# Nanobody design against a Bosea carrier domain-containing protein

Target, the carrier domain-containing protein from Bosea: MSELNEAEASLVERLLDIIAREGLVDRAKLEMSADVTDIGLSQDDLTLVGNAIEREFDRDMLHDDALHACKSVRELIELIAGRVAETDTPLPNSPGA

Starting nanobody (both chains are numbered sequentially): QVQLVESGGGVVQTGDSLMLSCTVSGHVDDSYALGWFRQTPRKQREFVAAITLKYDIPIYGNSVKGRFTVSRDNAKNMVYLRMNSLKPEDTAVYFCAVIPLGAGPNISPDNVAYWGQGTQVTVSS

Computed backbone of the complex, before any changes:
Amino acid sequence: MSELNEAEASLVERLLDIIAREGLVDRAKLEMSADVTDIGLSQDDLTLVGNAIEREFDRDMLHDDALHACKSVRELIELIAGRVAETDTPLPNSPGA
Amino acid sequence: QVQLVESGGGVVQTGDSLMLSCTVSGHVDDSYALGWFRQTPRKQREFVAAITLKYDIPIYGNSVKGRFTVSRDNAKNMVYLRMNSLKPEDTAVYFCAVIPLGAGPNISPDNVAYWGQGTQVTVSS
């Protein structure tokens, strides 16, 4: 059944996966309109999420006060995606390197 | 097969606003983004703005953040760029683009899947 289970994930899907893992939230509950407190993401969870994202992208770019100010999953994703894309250095696109 | 057609370019004055439109024909995978790059004659194409298809998350280049807004109309299969507070340095050919936002956060012209033909925006001082 798992013949095409590794389609390349979008940036947003990747961020949602990290949030679910670090926040111990069912991935299916991470709908964009969902309130972060209603789905069980505490301020401590948001700090852990921020740390995990900074490790994934190897950049210190997320402040706890900004993360804690997000009220919805959409706000959280917009903050993080904007930071990731804002100063990103493109990876070399090496054919077979 | 995907085709992108831009419209709305023109000549405006510093401080003016302008809205660009792009009509998208064909199927685009919803893991991608639709967006805009721009180019001046002696420079590489510069990322301007994009909006992700599945979740409608806007992403902006630093030079336009706060001044430009990307949006789309899913029913009309269109993406828009509203440009406010235009400056002479915004003068460029603006290209609609289909952008794969894969595992790496690499928004580069080398990674664009489809380009439009471009529309000229000229901002007079």

All structures and effects here come from computational prediction, and none has been confirmed by experiment.

## CDR3 and the CDR2 contact strip

The first design changes CDR3 with L101G, G102Y, A103I and I107T. In the starting nanobody, the backbones of L101 and A103 hydrogen-bond to target L11 and R14 respectively, G102 grazes target E8 to L11, and I107 grazes target A85. The combination is predicted to impair binding severely, and no reliable pose emerges. Larger side chains at 102 and 103 may crowd the loop's close approach.

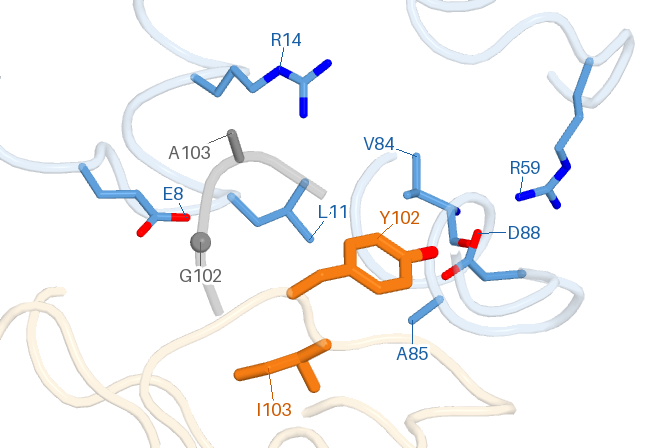
G102Y and A103I overlaid on the parent's pose near target L11, R14 and V84, with old side chains gray, new ones orange and target residues blue. Dashes in these pictures mark polar contacts in a single prediction; the text counts only contacts that most of the models share.

I57T and I59L both fall in CDR2, where I57 packs against target V12, I77 and E78, and I59 against target A85. This design is predicted to bind far worse, with no dependable placement on the target. Threonine would bring a hydroxyl into a largely nonpolar site and leucine branches differently from isoleucine, so either could be responsible.

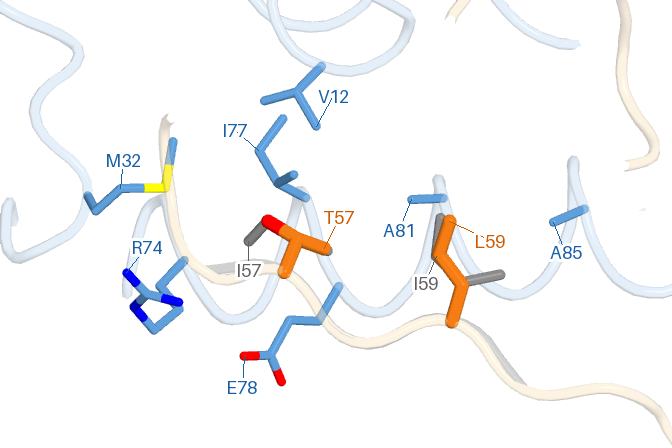
I57T and I59L on the parent's pose, with target V12, I77, E78 and A85.

P58L in CDR2 comes with N106R in CDR3. P58 rests on target E78, while N106 only brushes target L91. The pair is predicted to improve binding and becomes the parent. L58 keeps the packing and adds a backbone hydrogen bond to E78, plausibly because leucine has the amide hydrogen that proline lacks. R106 lies against target T87. Binder I59 now meets target A81 and binder P105 reaches target L11, although framework K65 loses its salt bridge to target E86.

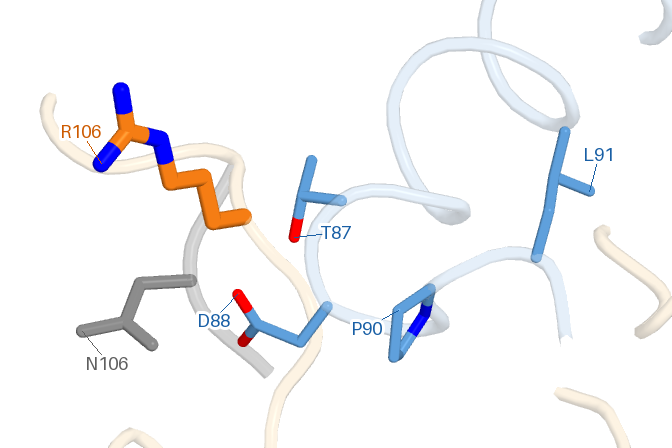
N106R beside target T87, D88, P90 and L91.

Next, I59V shortens the CDR2 residue on target A81, and G102D adds an acid where CDR3 skims target A9, S10, L11 and R14. These changes are predicted to be very damaging. V59 still reaches A81 and D102 makes only glancing contact, but binder P105 loses its packing on target L11 and V84. Replacing a flexible glycine may distort the loop, though the valine could also contribute.

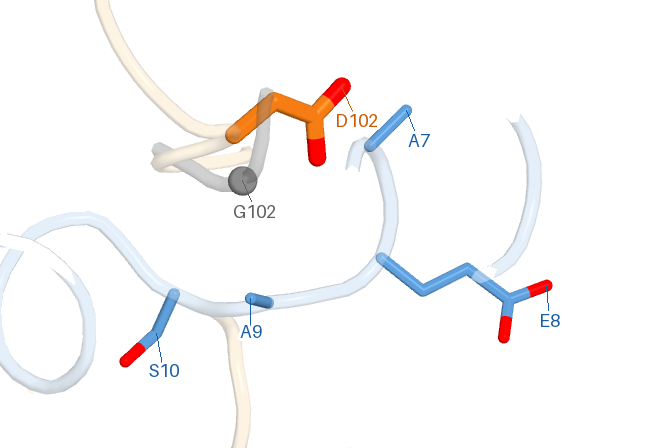
G102D near target A7, E8, A9 and S10.

I57V trims the CDR2 side chain lying on target V12, I77 and E78, while P105I replaces a CDR3 proline packed on target L11, F57 and V84. The design is predicted to bind better, and both changes carry forward. The pose shifts, with V57 keeping the same partners and I105 holding no persistent contact. Binder A103 gains a backbone hydrogen bond to target A9 and packs on target R14, and binder N62 hydrogen-bonds to target D88. The benefit may come from this reseating more than from either new side chain.

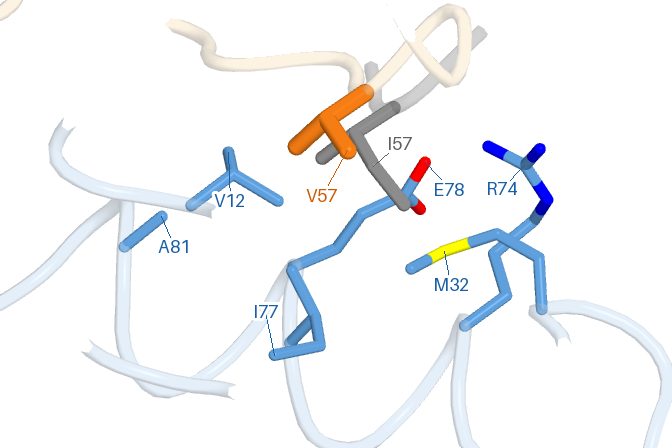
I57V among target V12, I77, E78 and A81.

## Around target A9 to R14 and A81 to A85

K54E reverses the charge of a CDR2 residue that forms a salt bridge with target E13. It comes with A103N, at the alanine contacting target A9, R14 and F57. Together they are predicted to be tolerated, leaving binding about the same, and the parent stays. E54 hydrogen-bonds to target S10 but sits near the like charge of E13, and N103 makes only light contact. New packing of binder T52 on target V12 and binder I59 on target A85 may offset the losses.

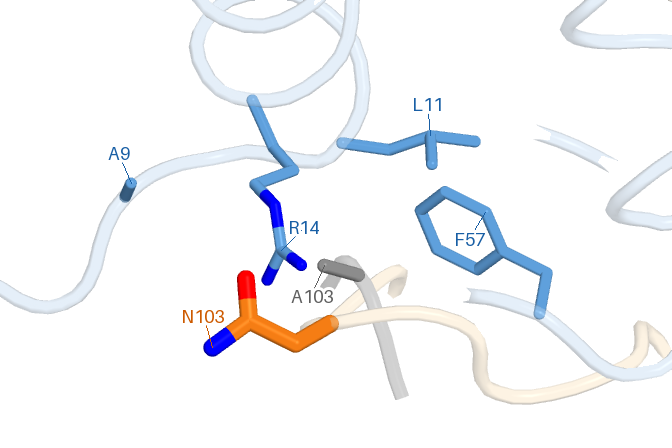
A103N near target A9, L11, R14 and F57.

S31G removes a CDR1 side chain resting on target S10, and I59P replaces the isoleucine on target A81. A large loss of binding is predicted, and the nanobody finds no convincing pose. Proline could strain the backbone right beside L58's hydrogen bond, but the lost serine contact may matter too.

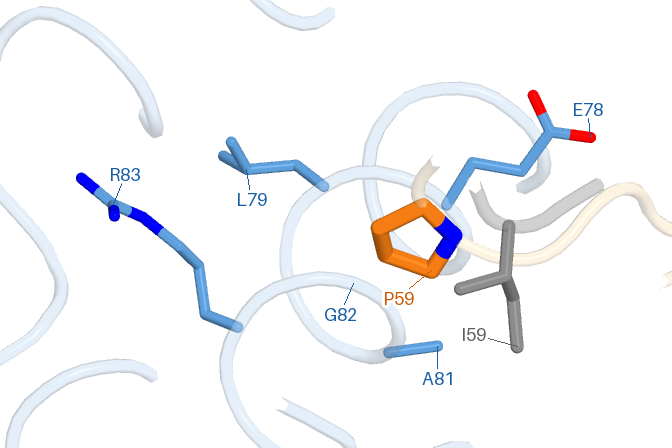
I59P superimposed on the parent's pose, near target E78, A81 and G82.

D29E, L58M, L101I and R106G span all three CDRs. D29 has no lasting contact. L58 and L101 pack on target E78 and L11 respectively and hydrogen-bond to them through the backbone, while R106 now lies against target R59 despite their like charges. The set is predicted to impair binding greatly. In a shifted pose, M58 keeps only its hydrogen bond, I101 keeps only its packing, and E29 and G106 hold no stable contact. Binder A103 also lets go of target A9 and R14, so several losses probably add up.

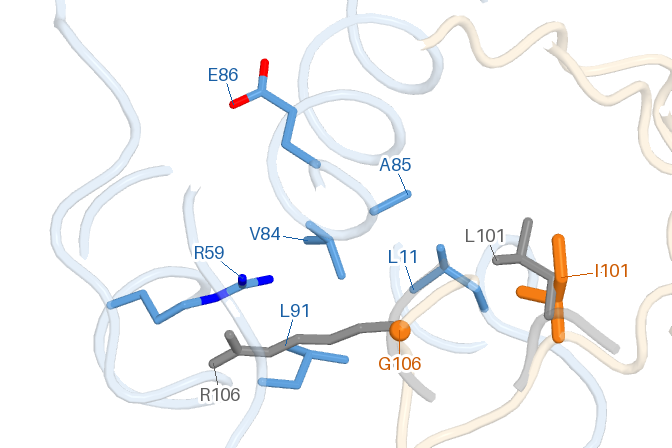
R106G and L101I with target L11, R59, V84 and A85.

Another design combines Y32H, T52N, L101F and A103R. Y32 in CDR1 packs on target L4, T52 in CDR2 grazes target V12, L101 sits on target L11, and A103 contacts target A9, R14 and F57. It is predicted to bind much worse and yields no trustworthy pose. An arginine at 103 would bring bulk and positive charge toward target R14, one possible cause among these changes.

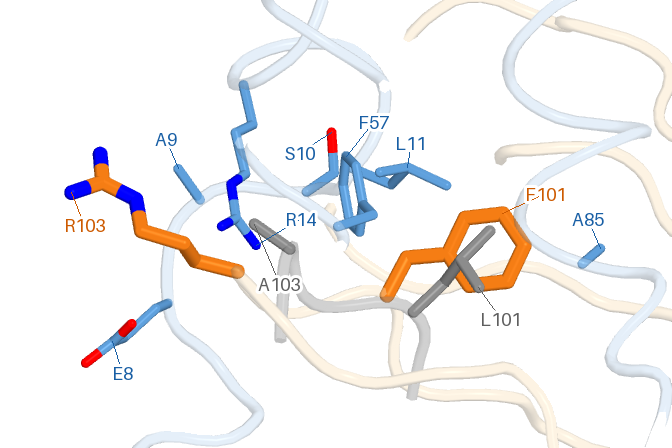
A103R and L101F near target A9, L11, R14 and F57.

## The surface from target R74 to A85 and its neighbors

D56Y and I107Y put tyrosines at two backbone contacts. D56 in CDR2 hydrogen-bonds to target R74, and I107 in CDR3 both bonds to and packs on target A85. The pair is predicted to be highly damaging. Y56 keeps its bond, whereas Y107 retains only the packing. Binder L58 stops packing on target E78, and binder N62 loses target D88. The rings may be too bulky for the backbones to sit as closely as before.

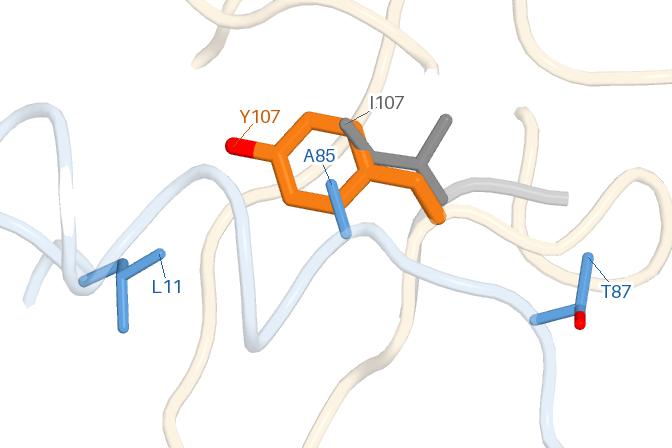
I107Y beside target L11, A85 and T87.

S31H, Y55F, G102F and R106Y each introduce a ring. In the parent, Y55 of CDR2 packs on target V12, E13, L16 and M32 and hydrogen-bonds to target E13 and R74. S31 touches target S10, G102 skims target L4 and A9 to L11, and R106 lies on target R59. Binding is predicted to be worse. F55 keeps the packing and the backbone bond to R74, but without a hydroxyl it loses the bond to E13. H31 stays on S10, F102 meets target E8, and Y106 covers target R59 and T87. The pose shifts and binder N62 releases target D88, so the added packing apparently fails to offset the lost polar contacts.

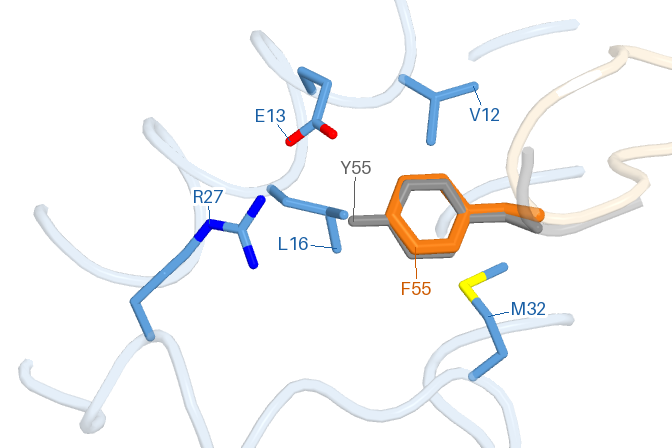
Y55F among target V12, E13, L16, R27 and M32.

V57Y enlarges the side chain on target V12, I77 and E78, and R106D reverses the charge next to target R59. This is predicted to impair binding drastically, leaving no credible pose. Aspartate might seem a natural partner for R59, but any benefit could be masked if tyrosine overfills a site that accepts valine and isoleucine.

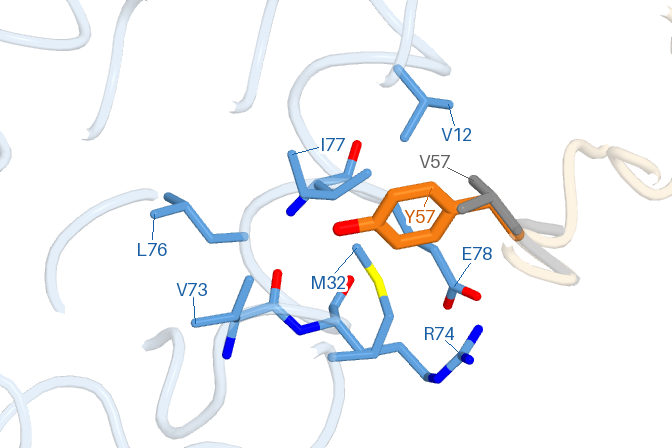
V57Y placed on the parent's pose, with target V12, R74, I77 and E78.

Y32F, at the CDR1 contact with target L4, accompanies A103H, R106H and I107H. In CDR3, A103 meets target A9, R14 and F57, R106 meets target R59, and I107 meets target A85. The design is predicted to bind far worse, and its placement is unresolved. The histidine rings may fit poorly along this loop, but the cause cannot be pinned to one change.

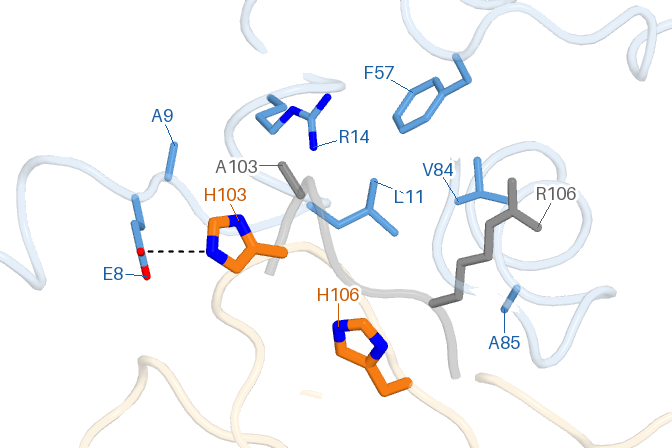
A103H and R106H near target L11, R14, F57 and V84.

## The loop flanks, from target E6 to R74

D29K changes a CDR1 residue with no consistent contact, and D56W replaces the aspartate whose backbone bonds to target R74. The two are predicted to be damaging. K29 reaches target E6, but W56 loses the R74 bond and only brushes target E78. Binder N62 also loses target D88. The large indole may push this part of CDR2 out of position.

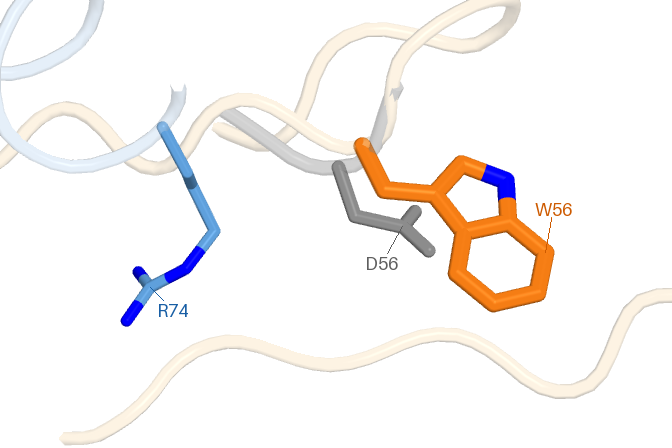
D56W next to target R74.

D56G removes the side chain at that same R74 contact, alongside D110S at a CDR3 position with no regular target partner. The prediction is for worse binding. G56 keeps the backbone bond and S110 remains uninvolved, though the pose shifts. The contacts do not explain the decline, but the aspartates may help shape their loops.

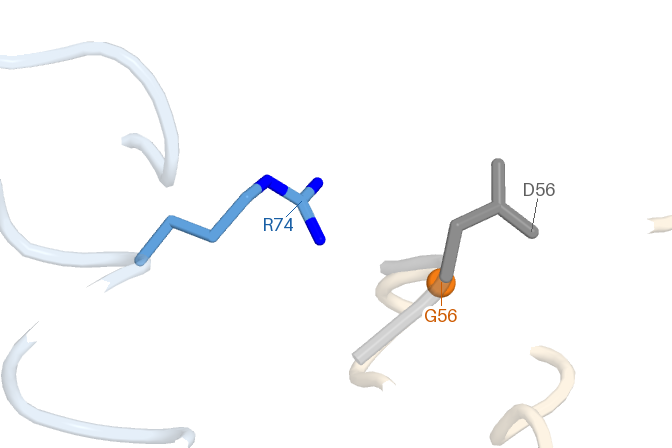
D56G next to target R74.

L53I and K54E in CDR2 are combined with A103N and I105Q in CDR3. L53 and I105 have no sustained contacts, K54 pairs with target E13, and A103 contacts target A9, R14 and F57. The combination is predicted to be advantageous and is kept. E54 again bonds to target S10, I53 stays uninvolved, and N103 and Q105 just graze target R14 and A85 respectively. The pose shifts, with binder L101 leaving target L11 and binder N62 leaving target D88, so the contacts give no clear reason for the gain. K54E and A103N alone were neutral on this parent, which suggests that L53I, I105Q or both contribute, perhaps through loop shape.

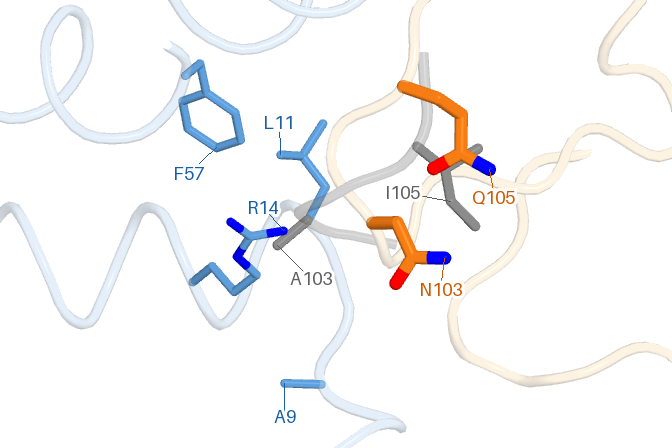
A103N and I105Q near target A9, L11, R14 and F57.

## The assembled interface

This last design is the best overall. It carries L53I, K54E, I57V, P58L, A103N, P105Q and N106R relative to the start, and it is predicted to bind far better, with a confidently modelled interface.

Final nanobody: QVQLVESGGGVVQTGDSLMLSCTVSGHVDDSYALGWFRQTPRKQREFVAAITIEYDVLIYGNSVKGRFTVSRDNAKNMVYLRMNSLKPEDTAVYFCAVIPLGNGQRISPDNVAYWGQGTQVTVSS

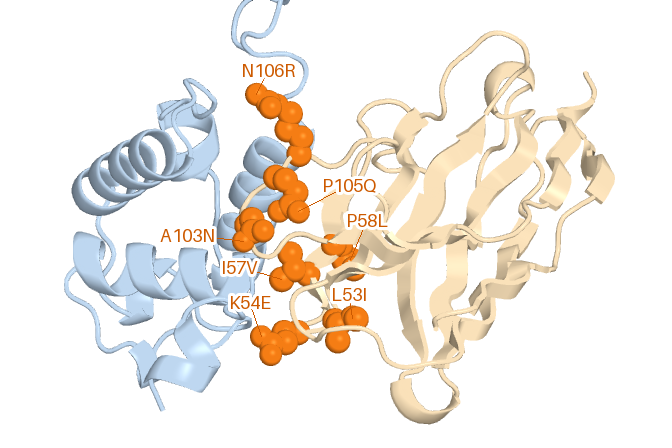
The final complex, with the target pale blue, the binder pale orange and side chains that differ from the start as orange spheres.

The predictions favor an interface carried by binder positions 55 to 59, although every change was tested alongside others. They favor tyrosine at 55, with its ring on target V12, L16 and M32 and a hydrogen bond to target E13, and aspartate at 56, with its backbone bonded to target R74. Position 57 suits valine or isoleucine against target V12 and I77. Leucine at 58 supplies packing and a backbone bond to target E78, and isoleucine at 59 covers target A81 and A85.

Around this core, binder S31 and E54 meet target S10, and the salt bridge from 54 appears dispensable. In CDR3, the predictions favor glycine at 102, whose backbone now bonds to target R14, and a modest alanine or asparagine at 103. They also favor arginine at 106, despite nearby target R59, and isoleucine at 107, which packs and bonds at target A85.

The main thing to avoid appears to be bulk where the backbones approach closely. Every design with an aromatic side chain at binder 56, 57, 102, 103 or 107 is predicted to bind worse than its parent, as is every design that replaces I59.